The target is Immunity protein 40 from Rhodanobacteraceae.

Target sequence: MSLPSPFLNWVRHRGVSVMDAFGTEDVALDAEDAIEAAQLLADTGVAVLGGDVFFRTAQGFELAYANWCSNPRPGENAAAYAARSIRETCDYIRDFPIRPDRTAIFALVVSEVF

Starting nanobody (VHH), numbered sequentially along its chain: AVQLQASGGGFVQPGGSLRLSCAASGFTFRRAMIGWFRQAPGKEREFVSAIIIIVGITYYADSVKGRFTISRDNSKNTVYLQMNSLRAEDTATYYCARRASWIVVGIYSPESYGVWGQGTQVTVSS

In silico complex, binder last:
Amino acid sequence: MSLPSPFLNWVRHRGVSVMDAFGTEDVALDAEDAIEAAQLLADTGVAVLGGDVFFRTAQGFELAYANWCSNPRPGENAAAYAARSIRETCDYIRDFPIRPDRTAIFALVVSEVF
Amino acid sequence: AVQLQASGGGFVQPGGSLRLSCAASGFTFRRAMIGWFRQAPGKEREFVSAIIIIVGITYYADSVKGRFTISRDNSKNTVYLQMNSLRAEDTATYYCARRASWIVVGIYSPESYGVWGQGTQVTVSS
């Protein structure tokens, strides 16, 4: 089972590790790179289920206490859900407020839809 | 430390019900995929059910569809497995497990789950 190679290569190249205290490896991307990552999933059968926001500061990473998800809808087929999830992810990231003293970075949660 | 604790097993007659619980700690519950697996003596672990917490999407093995329901309680960091219409062939040790990656793949495969709880015994016998 594999995700699309362009997506994996992009995240590996551009992502930063936001290792939580519990050993879970999370990868986060700045707004531009996260939008590109989500768009690389278009028409691949992979959805962006949601994500979490962190701030990168001079001292490291902080929680932004912001997140999103795209819930499947009754009667929505897998391709339609995947497309909507990508659109909603890009809209969320694009609309996220810009702060002069910190950079928002976005940790996606992705899944093949069956 | 990441911990999963399965509980709620017991002895029940065929046709009976049990509810298993998987209490999770030490990780961001919202980002997790949690699965239930079971293992009878002399057999390999087999997939039972899974839930992707962030969106509540659920999966079931064919053998349990319509009888078992997986659910979540985000306020308690707990996943439940409601088992109805139990049969002798459901007798096994039941384990809950967590996928350790932000990429949700390998839902049905035990090898895709990195953290395992101790099992809870379910015995269905007359």
């Amino acid at each position: 089972m594999s995700l699309p190679s362009p997506f994996l290569n992009w995240v590996r190249h551009r992502g930063v590790s936001v290792m939580d205290a519990f050993g879970t490896e999370d990868v986060a991307l700045d707004a531009e790179d996260a939008i590109e990552a989500a768009q690389l999933l278009a028409d691949t059968g992979v959805a962006v289920l949601g994500g979490d926001v962190f701030f990168r500061t001079a001292q490291g990473f902080e929680l932004a206490y912001a997140n999103w998800c795209s819930n499947p809808r009754p009667g929505e087929n897998a391709a339609a859900y995947a497309a909507r999830s990508i659109r909603e992810t890009c809209d969320y990231i694009r609309d996220f407020p810009i702060r002069p003293d910190r950079t928002a970075i976005f940790a996606l949660v992705v899944s093949e839809v069956f | 430390a990441v911990q999963l604790q399965a509980s709620g097993g017991g002895f029940v007659q065929p046709g009976g019900s049990l509810r298993l619980s998987c209490a999770a700690s030490g990780f961001t519950f919202r980002r997790a995929m949690i699965g239930w697996f079971r293992q009878a003596p002399g057999k390999e672990r087999e997939f039972v059910s899974a839930i992707i917490i962030i969106v509540g999407i659920t999966y079931y093995a064919d053998s349990v569809k319509g009888r078992f329901t997986i659910s979540r309680d985000n306020s308690k960091n707990t996943v439940y497995l409601q088992m109805n219409s139990l049969r002798a062939e459901d007798t096994a040790t039941y384990y809950c497990a967590r996928r350790a990656s932000w990429i949700v793949v390998g839902i049905y495969s035990p090898e895709s789950y990195g953290v395992w709880g101790q099992g809870t015994q379910v015995t269905v016998s007359s």

All structures and binding outcomes described here come from computation, and none has been measured.

## Step 1: R31Y

The binder's Arg31, in CDR1, forms salt bridges with target Asp26 and Asp52, lies against Val109 and hydrogen-bonds to the backbone of Ala107 and Leu108. R31Y replaces it with tyrosine.

The edit is expected to reduce affinity sharply and is dropped. The variant has no reliable modelled pose, but a neutral ring probably cannot replace a positive charge between acidic residues.

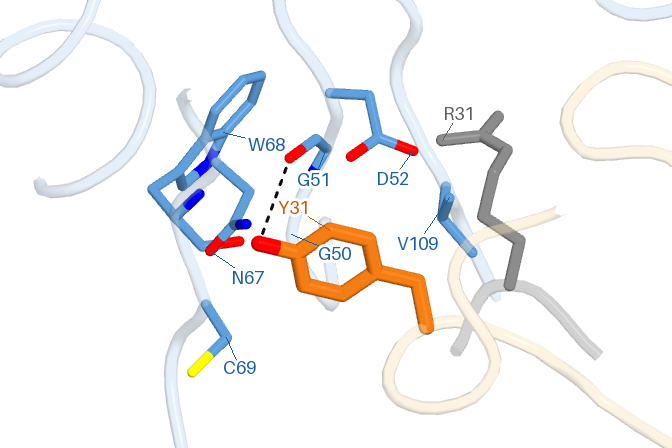
R31Y near target Asp52 and Val109, with the old side chain in gray, the new one in orange and target residues in blue. Each close-up shows one of several predicted models, with close polar atoms joined by dashes; the description keeps to bonds found in a majority of the models.

## Step 2: T28N and I103Y

This step pairs T28N with I103Y. Binder Thr28 in CDR1 only grazes target Asp20, while Ile103 in CDR3 rests on target Leu3.

The result is a poorer predicted binder, and neither edit is kept. Asn28 brushes target Asp52 and Tyr103 stays on Leu3. Binder Val105 also reaches Leu3, but Trp102 loses its packing against target Val110. The bulkier tyrosine may shift CDR3, though the effects of the edits cannot be separated.

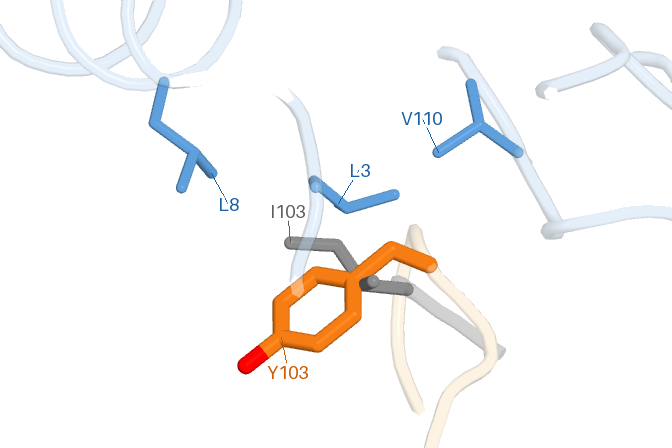
I103Y with target Leu3, Leu8 and Val110.

## Step 3: W102T

W102T puts threonine in place of CDR3's Trp102, which nestles among target Phe7, Val11, Val27 and Val110 and shares a backbone hydrogen bond with Val110.

This is expected to hurt, so tryptophan stays. Thr102 keeps the backbone bond and touches target Asp26, but the hydrophobic contacts disappear. Threonine is probably too short and polar to fill this space between helix and strands.

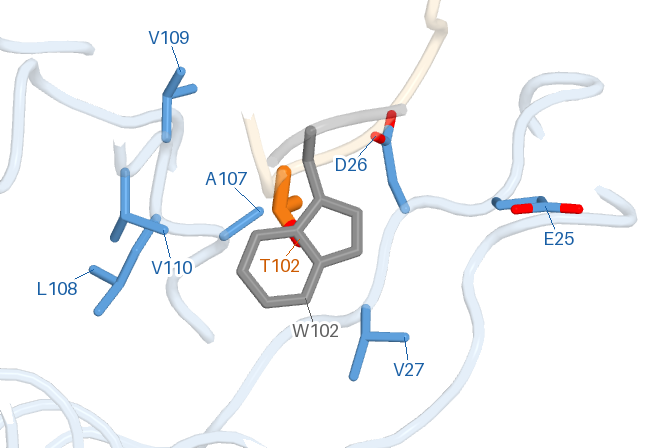
W102T with target Asp26, Val27 and Val110.

## Step 4: R31K

R31K substitutes lysine for the binder arginine that bridges target Asp26 and Asp52 and bonds to the backbone of Ala107 and Leu108.

The lysine variant is a poorer predicted binder and is set aside. It retains the salt bridges and the contact with target Val109, but not the backbone bonds. Binder Arg30 also loses its bonds to target Gly51 and Trp68. Charge alone seems insufficient, perhaps because arginine's flat guanidinium group donates hydrogen bonds over a wider span.

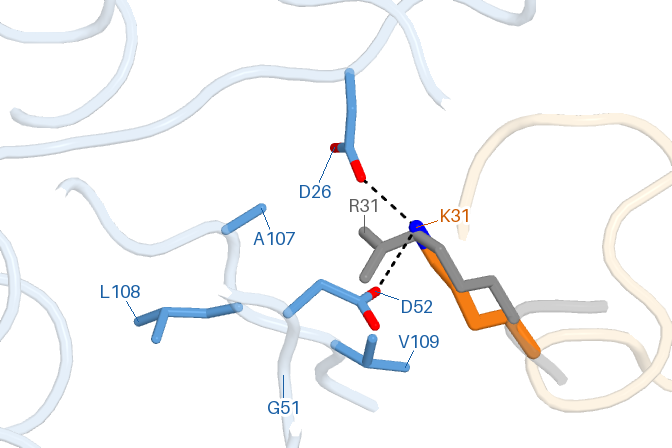
R31K with target Asp26, Asp52, Ala107 and Leu108.

## Step 5: R31H

With R31H, histidine takes the place of binder Arg31 between target Asp26 and Asp52.

Predicted binding is far poorer, and the starting sequence remains the best design so far. No dependable pose emerges. Histidine is shorter and mostly uncharged at neutral pH, so it likely supplies neither arginine's reach nor its charge.

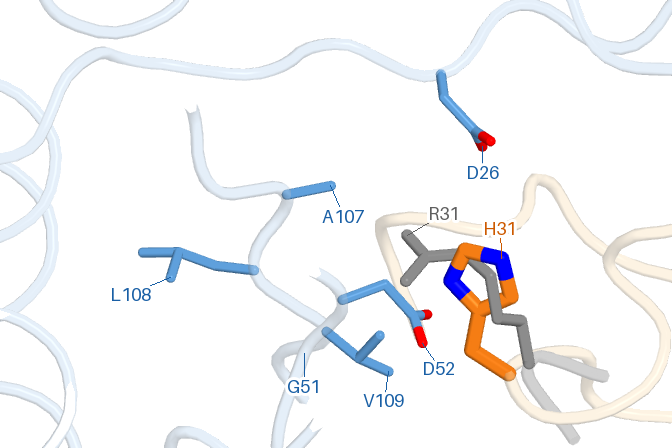
R31H with target Asp26, Asp52 and Val109.

## Step 6: R30S

Binder Arg30 forms a salt bridge with target Asp52, leans on Asn67 and hydrogen-bonds to the backbone of Gly51 and Trp68. R30S shortens it to serine.

The edit is expected to hurt badly and is discarded. The complex cannot be modelled with confidence, but a small neutral side chain would plausibly forfeit both the salt bridge and the backbone bonds.

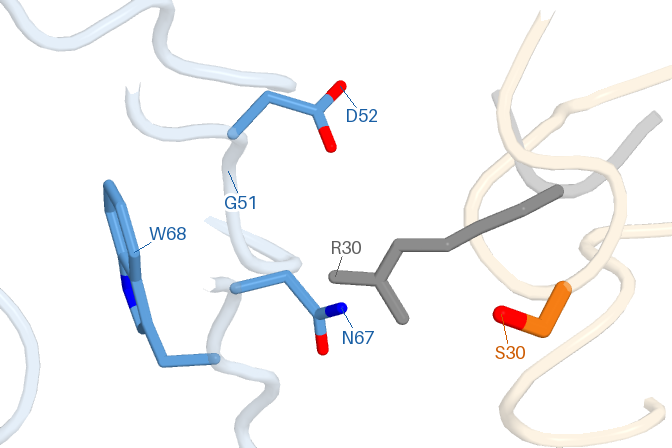
R30S with target Gly51, Asp52, Asn67 and Trp68.

## Step 7: R98F

R98F exchanges Arg98 in CDR3, which makes only glancing contact with target Thr24, for phenylalanine.

Predicted affinity is essentially unchanged, and the edit is not carried forward. Phe98 finds no lasting partner, and binder Tyr59 loses contact with target Phe114. Unlike the CDR1 arginines, this one appears to contribute little.

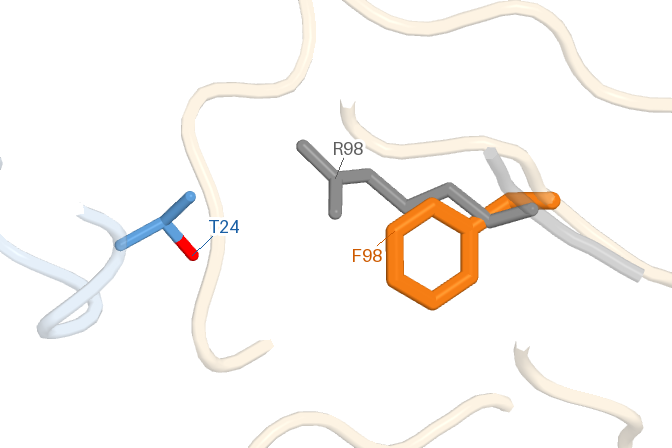
R98F with target Thr24.

## Step 8: V55S

Val55 in CDR2 sits against Leu49 on a target strand. V55S makes it a serine.

A large loss of affinity is expected, so valine is retained. Without a trustworthy pose, the new contacts are unknown. A reasonable inference is that target Leu49 needs a nonpolar cover, which a small hydroxyl side chain cannot provide.

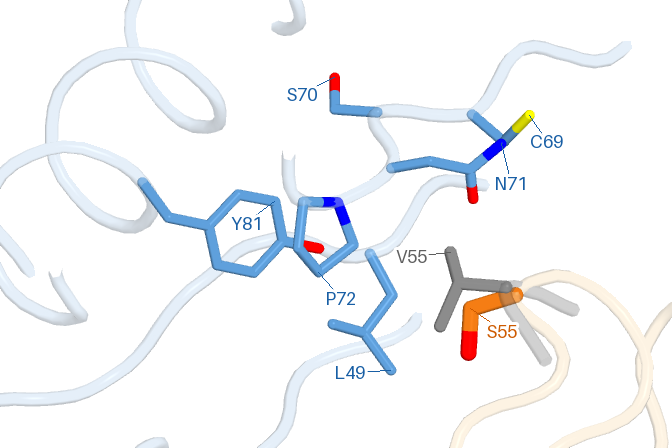
V55S with target Leu49, Cys69, Pro72 and Tyr81.

## Step 9: I54M

Ile54 in CDR2 lies over target Leu49, Gly50 and Val109. I54M makes it a methionine.

The edit is expected to enhance affinity, and this variant becomes the best design so far. Met54 keeps those contacts and also touches target Cys69. The contact alone need not explain the gain: a flexible, unbranched side chain may simply fit this strand surface more comfortably.

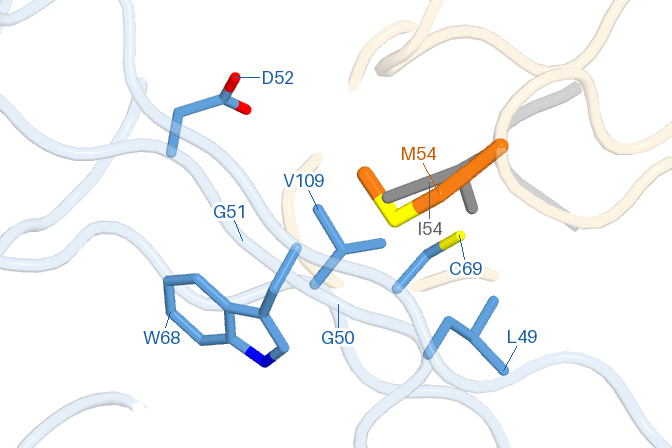
I54M with target Leu49, Gly50, Cys69 and Val109.

## Step 10: V104Y

V104Y enlarges CDR3's Val104, which touches target Ser111 and pairs backbone to backbone with Val110.

The edit is expected to make little difference and is not kept. Tyr104 adds packing against target Leu49 and Val109, and its backbone bonds to Ser111 and Glu112. Other contacts appear elsewhere, while binder Arg31 loses its bond to target Ala107. Gains and losses may cancel, but the contacts do not clearly explain the result.

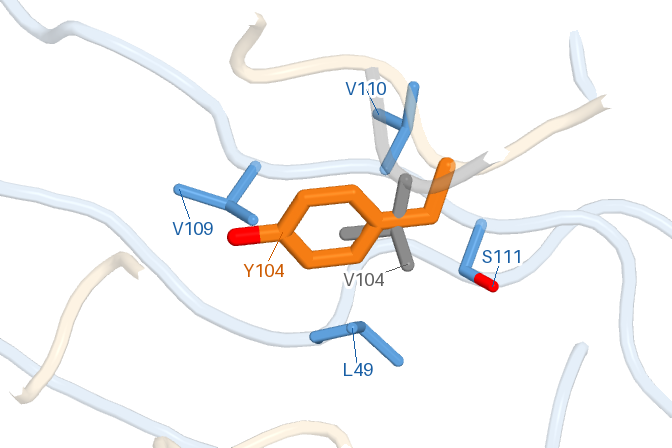
V104Y with target Leu49, Val109, Val110 and Ser111.

## Step 11: W102T with Met54

W102T is now applied to the design carrying Met54. It removes the binder's indole ring from among target Phe7, Val11, Val27 and Val110.

This gives a far poorer predicted binder, which is rejected. Thr102 keeps its backbone pairing, touches target Asp26 and Val109, and hydrogen-bonds to Asp26 and the Leu108 backbone. These polar bonds apparently cannot repay the loss of a large buried hydrophobic surface.

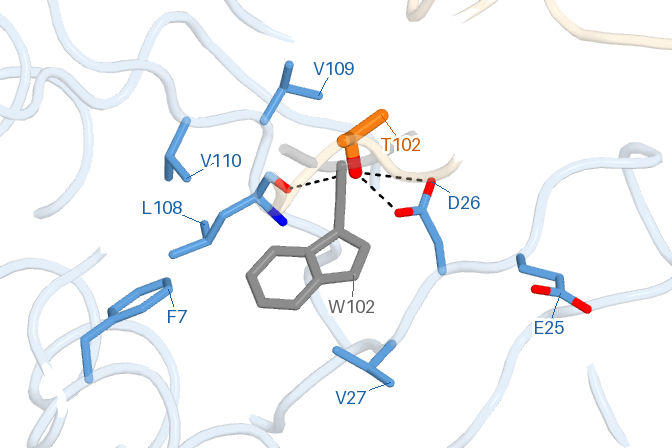
W102T with target Phe7, Asp26, Val27, Leu108 and Val110.

## Step 12: V104I

V104I adds a carbon to binder Val104, which rests on target Ser111 and bonds to the Val110 backbone.

The edit is expected to help and joins Met54 in the best design so far. Ile104 preserves those interactions and reaches target Val109. Elsewhere, binder Thr28 bonds to target Asp20 and binder Val105 meets Glu112, while Arg31 loses its packing against Asp52. Tyrosine also reaches Val109, so isoleucine's advantage may lie in its compact, beta-branched shape, which suits an extended backbone.

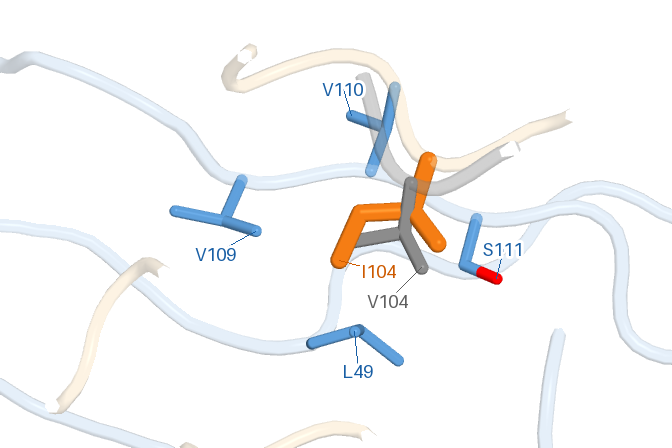
V104I with target Leu49, Val109, Val110 and Ser111.

## Step 13: M54I

Binder Met54 covers target Leu49, Gly50, Cys69 and Val109. M54I returns it to isoleucine, now with Ile104 present.

The reversal is expected to reduce affinity, so methionine stays. Ile54 touches the same residues, including Cys69, so that contact does not explain the preference. Binder Thr28 and Val105 lose their contacts with target Asp20 and Glu112 respectively, suggesting that side-chain shape here influences how the whole nanobody sits.

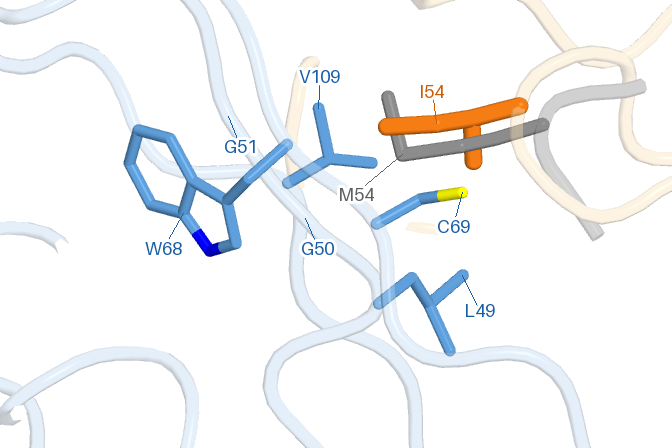
M54I with target Leu49, Gly50, Cys69 and Val109.

## Step 14: M33A and R99Y

This step pairs M33A in CDR1 with R99Y in CDR3. Neither Met33 nor Arg99 touches the target consistently.

The result is a better predicted binder, and both edits enter the best design so far. Ala33 and Tyr99 make no persistent target contact either. However, binder Arg31, Ile52 and Val105 gain packing against target Asp52, Leu49 and Leu3 respectively. An indirect effect on loop shape is plausible, though neither edit can be credited alone.

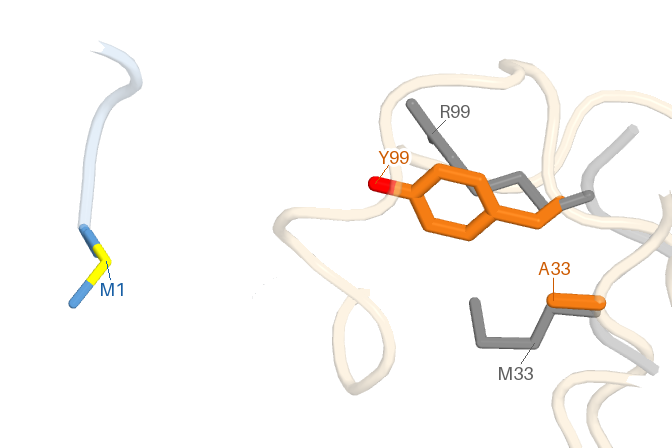
R99Y and M33A with target Met1.

## Step 15: V105R

Val105 in CDR3 lies against target Leu3 and Glu112. V105R introduces a long, positively charged side chain.

Expected affinity stays about level, and valine is kept. Arg105 touches the same residues without forming a salt bridge to Glu112, and the backbone of binder Ile104 loses its bond to target Ser111. The position may be exposed enough to tolerate a charge without profiting from it.

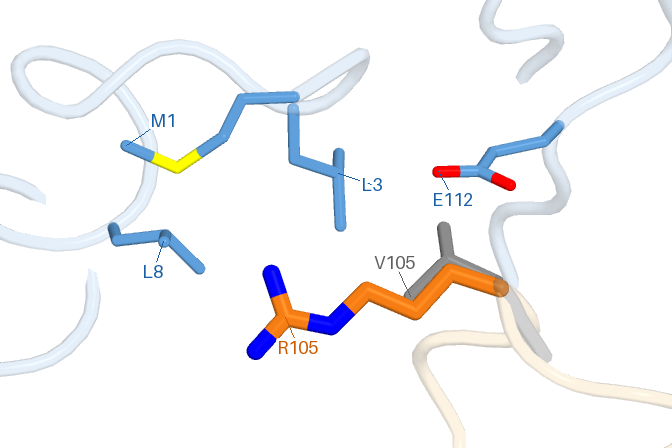
V105R with target Met1, Leu3, Leu8 and Glu112.

## Step 16: R31Y with the accumulated edits

R31Y is applied to the best design so far, where Arg31 still pairs with target Asp26 and Asp52 and bonds to the backbone of Ala107 and Leu108.

The edit is expected to hurt severely and is dropped. Tyr31 touches target Phe22 and hydrogen-bonds to Asp52, but the salt bridges and backbone bonds are gone. Binder Arg30 loses its bond to target Gly51, and Trp102 its packing against Phe7 and Val110. This suggests that Arg31 also helps seat other parts of the interface.

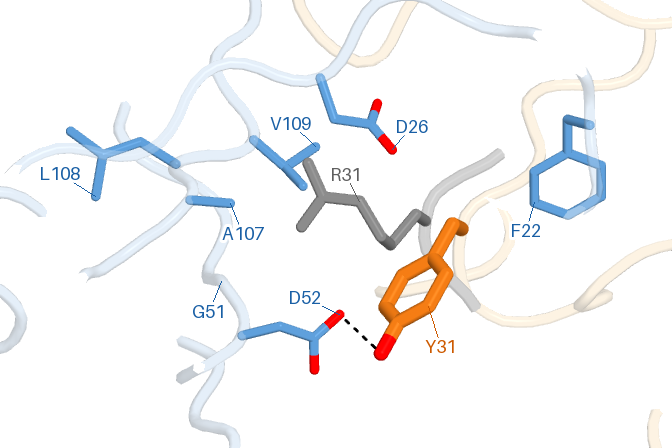
R31Y with target Phe22, Asp26, Asp52, Ala107 and Leu108.

## What this target wants from a binder

The best design overall carries M33A, I54M, R99Y and V104I. It is a far better predicted binder than the start, and its interface is modelled with confidence.

Final sequence: AVQLQASGGGFVQPGGSLRLSCAASGFTFRRAAIGWFRQAPGKEREFVSAIIIMVGITYYADSVKGRFTISRDNSKNTVYLQMNSLRAEDTATYYCARYASWIIVGIYSPESYGVWGQGTQVTVSS

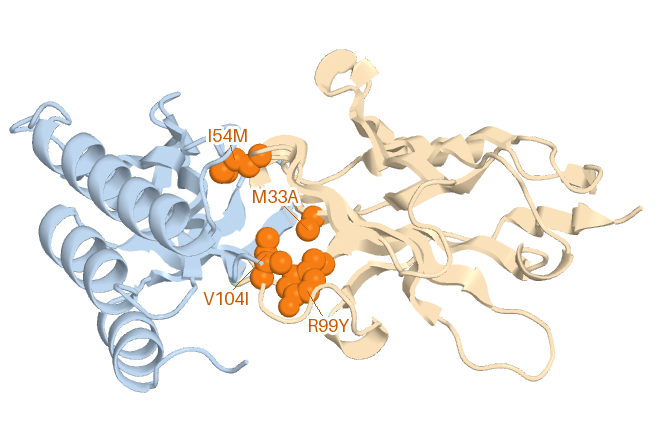
The final complex, with the target in pale blue, the binder in pale orange and the side chains changed by M33A, I54M, R99Y and V104I as orange spheres.

The predictions favor arginine at binder positions 30 and 31, where it complements the acidic patch of target Asp26 and Asp52 and bonds to nearby backbone. They also favor a large hydrophobic residue, tryptophan, at position 102 against target Phe7, Val11, Val27 and Val110, with the CDR3 backbone paired along the strand from Val110 to Glu112.

Around target Leu49 and Val109, the modelled preference is for well-fitted aliphatic side chains: methionine at binder position 54, valine at 55 and isoleucine at 104. Binder Ala33 and Tyr99 are favored as a pair despite lacking steady target contacts, while positions 98 and 105 each tolerate the substitution tried.

The predictions argue against replacing either CDR1 arginine, even with lysine at 31, against small polar residues at 55 or 102, and against combining T28N with I103Y. Extra contacts, as with Tyr104, do not by themselves make a better predicted binder.